# Substitutions in an antibody Fv modeled against a Clostridiaceae HMA domain-containing protein

The target, an HMA domain-containing protein from Clostridiaceae: MKEYSFRVPSMHDETSAKEIASIISGIRGIQDVDVDYQEGTVNVYYDENQVIKDKIKYTVEKKGFKVDD

The starting Fv, its heavy (HC) and light (LC) chains each numbered sequentially: VH: EVQLLESGGGLVQPGGSLRLSCAASGFTVRSNKMGWVRQAPGKGLEWVSSISRGNGYPYYADSVKGRFTISRDNSKNTLYLQMNSLRAEDTAVYYCAKTLSPSQPNTFEYWGQGTLVTVSS VL: DIQMTQSPSSLSASVGDRVTITCRASQYISTNLNWYQQKPGKAPKLLIYSASSLQSGVPSRFSGSGSGTDFTLTISSLQPEDFATYYCQQGNSIPLTFGQGTKVEIK

A model of the two together, with the target as the first chain:
Amino acid sequence: MKEYSFRVPSMHDETSAKEIASIISGIRGIQDVDVDYQEGTVNVYYDENQVIKDKIKYTVEKKGFKVDD
Amino acid sequence: EVQLLESGGGLVQPGGSLRLSCAASGFTVRSNKMGWVRQAPGKGLEWVSSISRGNGYPYYADSVKGRFTISRDNSKNTLYLQMNSLRAEDTAVYYCAKTLSPSQPNTFEYWGQGTLVTVSS
Amino acid sequence: DIQMTQSPSSLSASVGDRVTITCRASQYISTNLNWYQQKPGKAPKLLIYSASSLQSGVPSRFSGSGSGTDFTLTISSLQPEDFATYYCQQGNSIPLTFGQGTKVEIK
């Protein structure tokens, strides 16, 4: 299991935090998602046998959120 | 010193509700992934629910999804498990647990002493 | 879901014996395997995390090994306080799952 940590500068409230957590948690192989909109941080724990880091980034960006890693 | 103290267990009829509390000390609940694990009398351990650190994304076992809600009150440093639509198979000792670290988010380092929930007609 | 199968379900042993408990995952879990000890009426206690890392305060007679699907907990010289039930647990994938437990009894 691996960790991917990044920031989403546009994430400013609980609503956007829940949306980002939901987007990431819908990806097969995601094991845990820690989102903190006050710090603008996202920590993702994933099963590297099912998903790669780039899919996590792509999926978040596809939904219109800029990923700053 | 890390301590976890569960409360709110008891006897309830099927279809009833209970809310379990877990008062934490020695660490902050917001900064740690927390979980509930249950053990039916004479049986093994079963994971029930976890809540991520930070803004708290919840996870549930399929057997409780839609009926149980994990939550926390960061100002009281307390974890909750709201249990609705209780069934006989929910009868168990319920343990609150703290995970080890961000790099070990599914390892339960510290456990409370448990609170018994009995669901019986 | 990942099924965790422990062997044996129970065993009897004498103080000073070397005890080996195995745990098999139905799918690859890398080293995401934990071991817990539970005494009657008490909460579980973490012994080993990440397959082989000893938790702080756990005696060095406990050791863990394995990777992938096959894992072993070893007690090198069984002590009176080691009579308990032992559980493995995979932390690789939700839902988190435990083995059925292994009861270690005094002979």

All structures and effects on binding here are computational predictions, not measurements.

Mutant 1. Modeling suggests that with HC P58E + LC L96Q, the binder retains its affinity. Neither position holds a steady target contact before or after. The salt bridge from HC Arg30 to target Asp36 drops out, at no evident cost. The starting design remains the baseline.

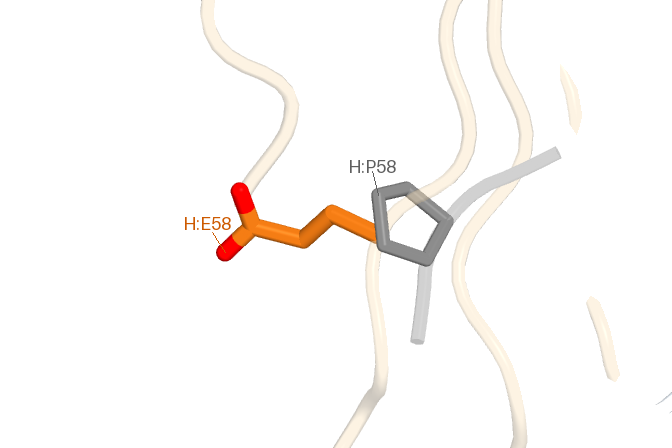
HC P58E, with the old side chain gray and the new one orange; target residues, blue in these close-ups, are too distant to be drawn here. Each close-up shows one of several predicted models, with close polar atoms joined by dashes; the text counts only contacts that most of the models share.

Mutant 2. The HC N55Y variant is predicted to bind about as well as the baseline, which stays. HC Asn55, in CDR-H2, packs against target Val35 and Tyr37 and hydrogen-bonds to the backbone from Val35 to Tyr37. Tyrosine only grazes this stretch, and the HC Arg30 salt bridge is again lost. New packing of HC Pro105 on target Gln31 may compensate.

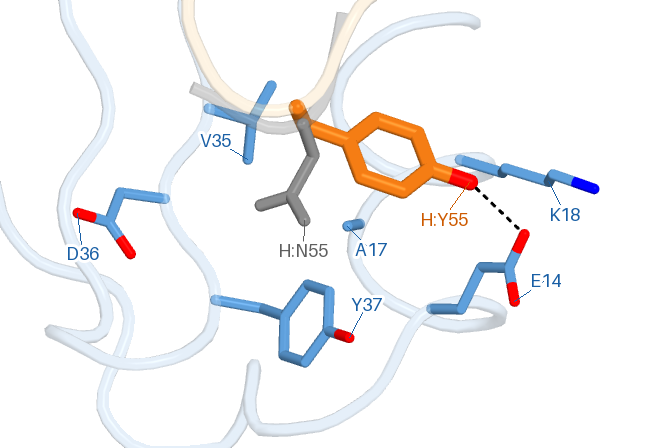
HC N55Y with target Glu14, Ala17, Lys18, Val35, Asp36 and Tyr37.

Mutant 3. In the presence of HC S52G, predicted binding is greatly diminished. HC Ser52 hydrogen-bonds to target Asp32 and the backbone of Val33, and with glycine the model cannot place the binder reliably. The serine hydroxyl probably anchors CDR-H2 to this target strand, though glycine may also loosen the loop.

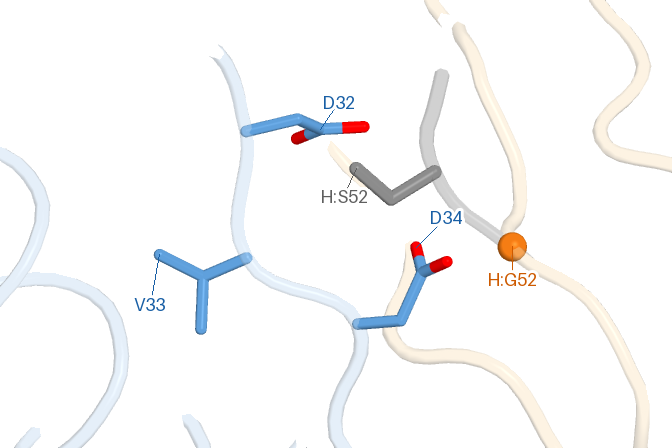
HC S52G with target Asp32, Val33 and Asp34.

Mutant 4. Given HC S52P + LC N92D, the model expects much weaker binding. No dependable complex emerges. Proline removes the HC Ser52 hydroxyl and constrains the backbone, while LC Asp92 brings a negative charge where asparagine brushed target Gln31 and Asp47. The serine's loss could suffice, judging by mutant 3, but charge repulsion may contribute.

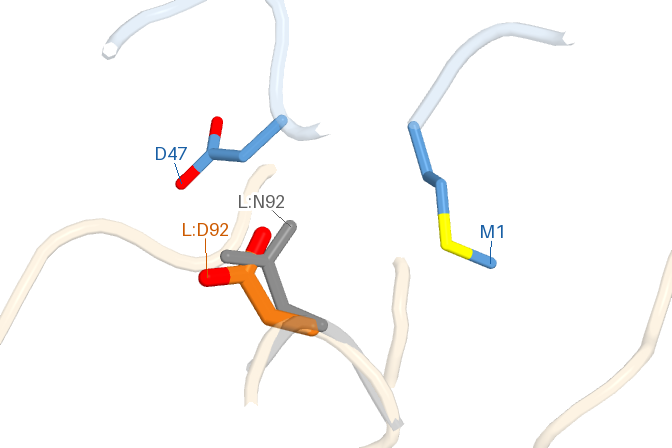
LC N92D, laid onto the earlier design's pose, with target Met1 and Asp47.

Mutant 5. Modeling suggests that with HC R30W + HC R53Y, the binder loses much of its affinity. In the baseline, HC Arg30 pairs with target Asp36, while HC Arg53 forms a salt bridge with Asp34 and a hydrogen bond to Tyr45. Aromatic rings cannot replace that charge pairing, and the docking becomes uncertain. Since mutants 1 and 2 tolerate losing the Asp36 bridge, HC Arg53 is the likelier cause, though it is not tested alone.

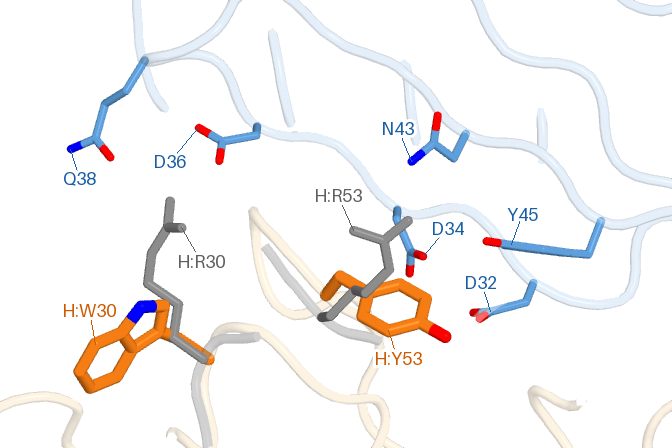
HC R30W + HC R53Y, laid onto the earlier design's pose, with target Asp32, Asp34, Asp36, Gln38, Asn43 and Tyr45.

Mutant 6. The HC P102M + LC S93Q variant is much like the baseline in predicted binding and is not kept. HC Pro102 rests against target Tyr45, which methionine only skims. LC position 93 trades faint contact with target Gln31 and Gln50 for faint contact with Arg28. HC Pro105 gains packing on target Gln31, perhaps offsetting the loss of the HC Arg30 bridge and the backbone hydrogen bond between HC Asn55 and target Val35.

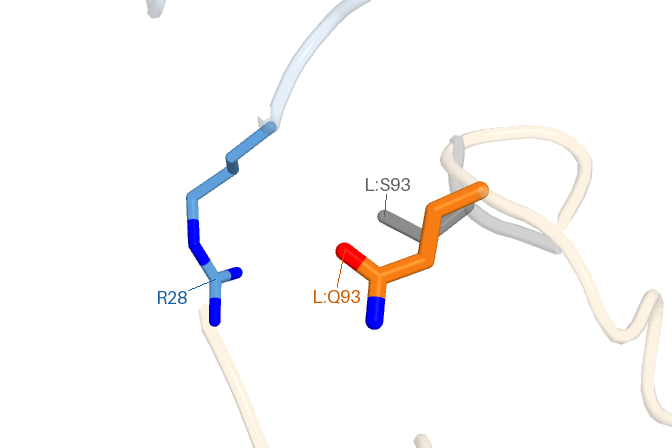
LC S93Q with target Arg28, the old binder laid onto the new pose.

Mutant 7. In the presence of HC N55D + LC N92Q, modeled binding is enhanced. Aspartate, close to asparagine in shape, keeps hydrogen bonds to the backbone of target Val35 and Tyr37 and extends its packing to Asp36, despite their like charges. LC Gln92 reaches further than asparagine, hydrogen-bonding to target Asp47 and Gln50 and, through its backbone, to Gln31. Those bonds offer a plausible explanation, but neither substitution is isolated. Both enter the baseline.

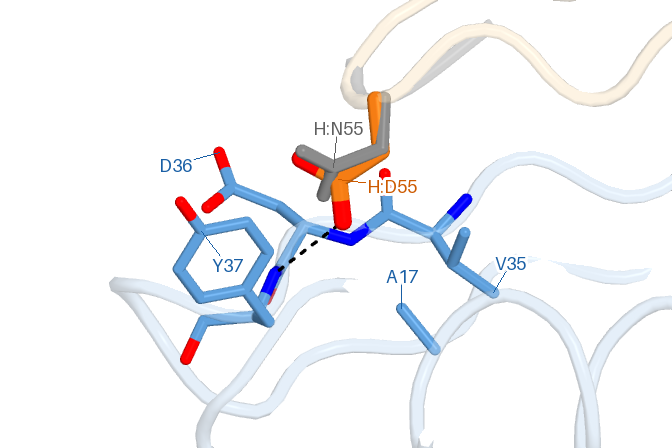
HC N55D with target Ala17, Val35, Asp36 and Tyr37.

Mutant 8. Given HC K33H + HC Y59K, the model expects a large drop in binding. Both original residues engage target Asp32: HC Lys33 by a salt bridge, and HC Tyr59 by a hydrogen bond, alongside a bond to the Val33 backbone. The mutant has no trustworthy binding geometry. Histidine is shorter and mostly neutral, and a lysine moved to HC position 59 apparently cannot rescue the arrangement.

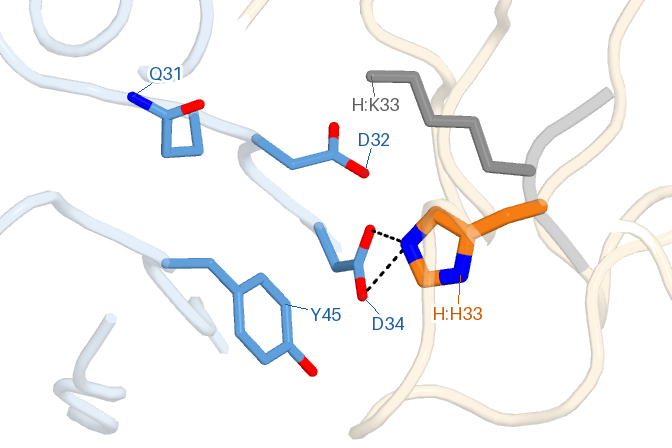
HC K33H with target Gln31, Asp32, Asp34 and Tyr45.

Mutant 9. Modeling suggests that with HC D55M + LC Q92H, the binder loses a great deal of affinity. It no longer docks convincingly. Methionine lacks the polar group that HC Asp55 offers the target backbone at Tyr37, and histidine may not reach target Asp47 and Gln50 as LC Gln92 does. Either change could be responsible.

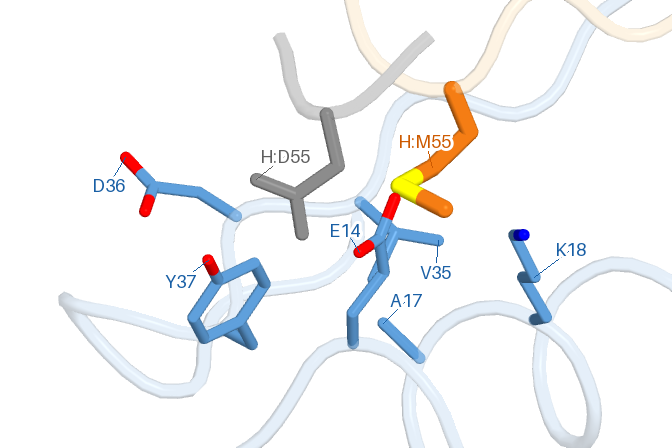
HC D55M with target Glu14, Ala17, Lys18, Val35, Asp36 and Tyr37.

Mutant 10. The HC S52W + HC G54N variant is predicted to be a far weaker binder, and its placement is unresolved. Tryptophan puts a bulky ring where serine bonded to target Asp32 and Val33. Asparagine replaces HC Gly54, which only grazes target Val35 but may help the loop turn. Loss of the serine hydroxyl is the thread shared with mutants 3 and 4.

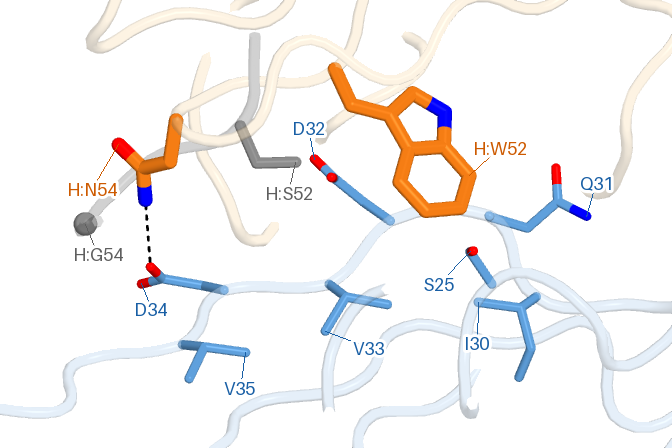
HC S52W + HC G54N with target Ser25 and Ile30 through Val35.

Mutant 11. In the presence of HC Y57F + LC Q92T, predicted binding is diminished. Phenylalanine still lies against Ala21 and Ser22 of the target helix but loses tyrosine's packing and hydrogen bond with Ser25. The shorter LC Thr92 gives up its bonds to target Gln31, Asp47 and Gln50. Elsewhere, the HC Arg30 bridge and the bond from LC Asn32 to target Gln31 disappear. New contacts from HC Lys33, LC Gln27 and LC Tyr28 seem insufficient to compensate.

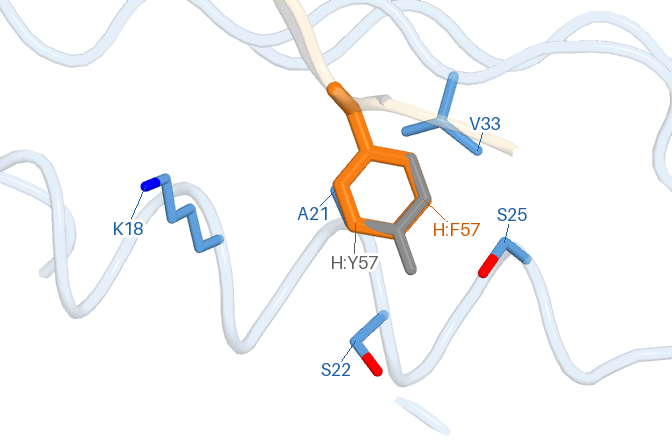
HC Y57F with target Lys18, Ala21, Ser22, Ser25 and Val33.

Mutant 12. Given HC P58E alone, the model expects improved binding, and the substitution joins the baseline. Neither residue contacts the target steadily, so contacts do not explain the gain. Replacing proline might relax CDR-H2 between HC Tyr57 and HC Tyr59. The neutral result in mutant 1 could reflect either the accompanying LC L96Q or the earlier baseline.

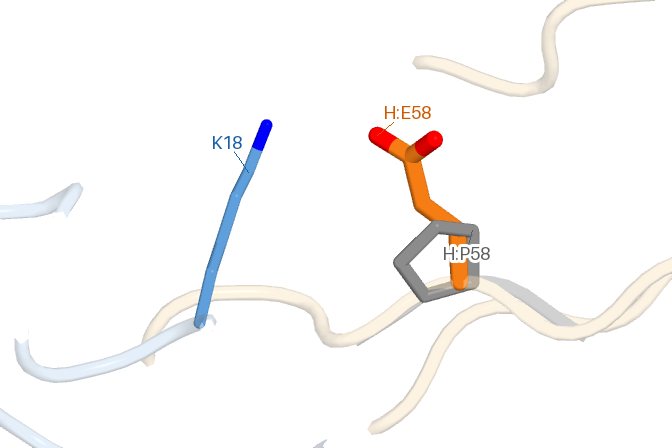
HC P58E with target Lys18.

Mutant 13. Modeling suggests that with HC F108L + LC S93G, the binder loses affinity. Neither position engages the target steadily in either form, though LC Asn32 loses its hydrogen bond to target Gln31. The effect is presumably indirect, perhaps through reduced support at the base of CDR-H3 or added flexibility in CDR-L3.

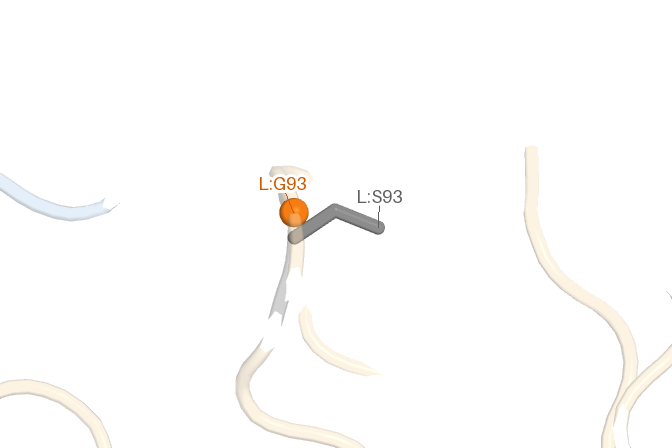
LC S93G, with no target residue close enough to be drawn.

Mutant 14. The LC S93G variant is comparable to the baseline in predicted binding and is not adopted. The position remains out of steady contact, and the bond from LC Asn32 to target Gln31 again disappears. That bond therefore looks dispensable, and the decline in mutant 13 points to HC F108L, alone or in combination.

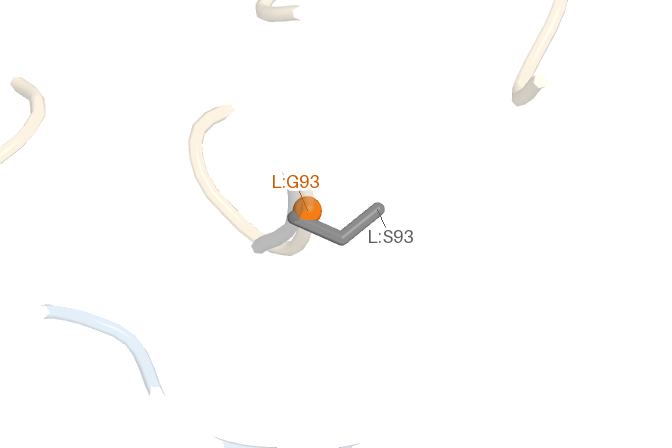
LC S93G, with no target residue within drawing range.

Mutant 15. In the presence of HC T107P + LC S93G, modeled binding is sharply diminished. HC position 107 has no steady target contact as either residue. LC Gly93 brushes target Ile30, and LC Gln92 loses its bond to Gln50, changes that seem too small to explain the drop. Because LC S93G alone is neutral, the proline is the likely cause, possibly by distorting CDR-H3.

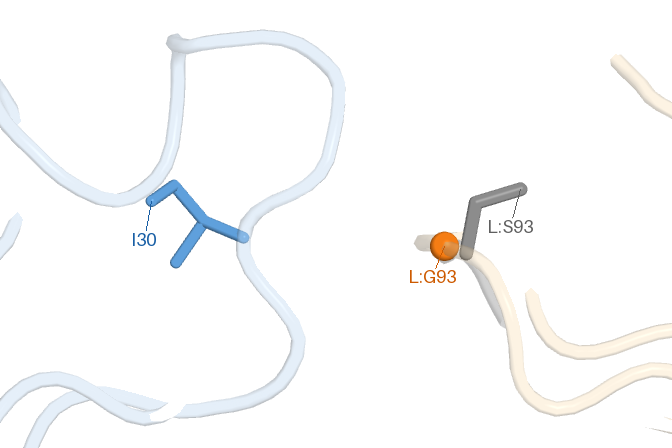
LC S93G with target Ile30.

Mutant 16. Given HC D55T, the model expects greatly reduced binding. Threonine hydrogen-bonds to the target backbone at Val35 but loses aspartate's packing along Val35 to Tyr37 and its bonds to the Asp36 and Tyr37 backbone. Removing the like-charge pairing with target Asp36 brings no net benefit. Tyrosine shed similar contacts harmlessly on the earlier baseline, so threonine's branched shape or the changed background may also matter.

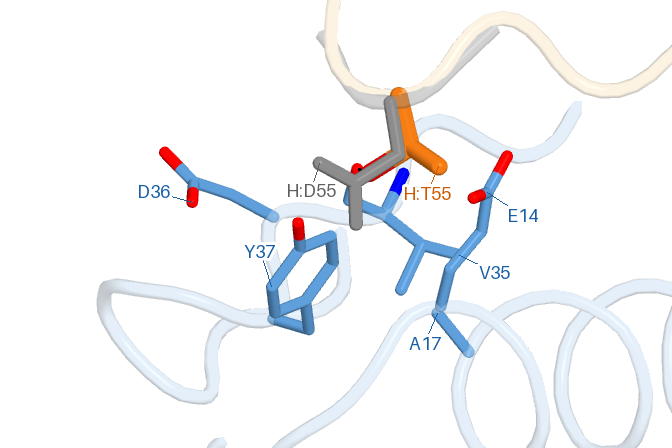
HC D55T with target Glu14, Ala17, Val35, Asp36 and Tyr37.

Mutant 17. Modeling suggests that with HC S103P + HC Q104Y, the binder keeps about the same affinity, so the baseline stands. HC position 103 only brushes target Met1 as either residue, and HC position 104 makes no steady contact. This part of CDR-H3 seems tolerant because it contributes little to the interface.

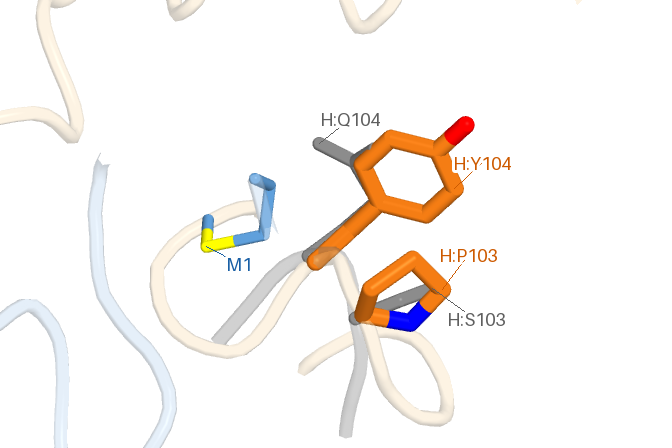
HC S103P + HC Q104Y with target Met1.

The best design is mutant 12, carrying HC N55D + HC P58E + LC N92Q. It is predicted to bind far better than the starting Fv, with moderate confidence in the modeled interface.

Its sequence: VH: EVQLLESGGGLVQPGGSLRLSCAASGFTVRSNKMGWVRQAPGKGLEWVSSISRGDGYEYYADSVKGRFTISRDNSKNTLYLQMNSLRAEDTAVYYCAKTLSPSQPNTFEYWGQGTLVTVSS VL: DIQMTQSPSSLSASVGDRVTITCRASQYISTNLNWYQQKPGKAPKLLIYSASSLQSGVPSRFSGSGSGTDFTLTISSLQPEDFATYYCQQGQSIPLTFGQGTKVEIK

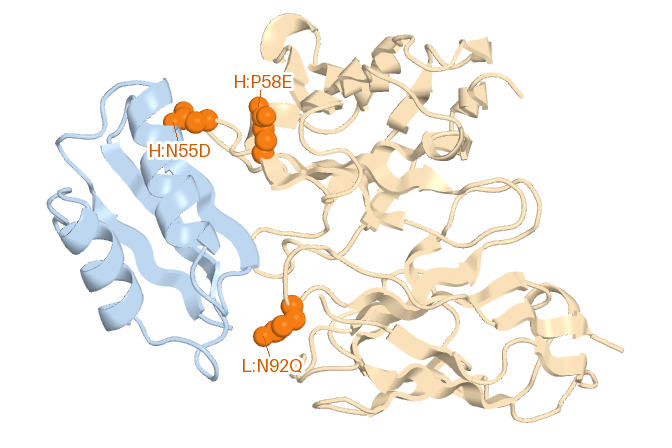
The final complex, with the target pale blue, the binder pale orange and side chains that differ from the start as orange spheres.

The predictions favor a binder that meets the target's acidic strand, Asp32 to Asp36, with positive charges and well-placed hydrogen bonds. Target Asp32 is served by HC Lys33 and the hydroxyls of HC Ser52 and HC Tyr59, which also bond to the Val33 backbone. The evidence is clearest for the serine, since every mutant replacing it fares far worse. Target Asp34 pairs with HC Arg53, while the bridge from HC Arg30 to Asp36 appears less important.

Around that core, the model favors a compact polar residue, aspartate or asparagine, at HC position 55 against the target backbone from Val35 to Tyr37. It also favors tyrosine at HC position 57 against the target helix, and glutamine at LC position 92 to reach target Asp47 and Gln50, though neither is tested alone. HC Glu58 helps without a steady contact.

The predictions argue against replacing HC Ser52, stripping the basic residues that face target Asp32 and Asp34, or placing threonine at HC position 55. Proline at HC position 107 and leucine at HC position 108 also look unfavorable. HC positions 102 to 104 and LC position 93 tolerate the substitutions tried, with no predicted gain.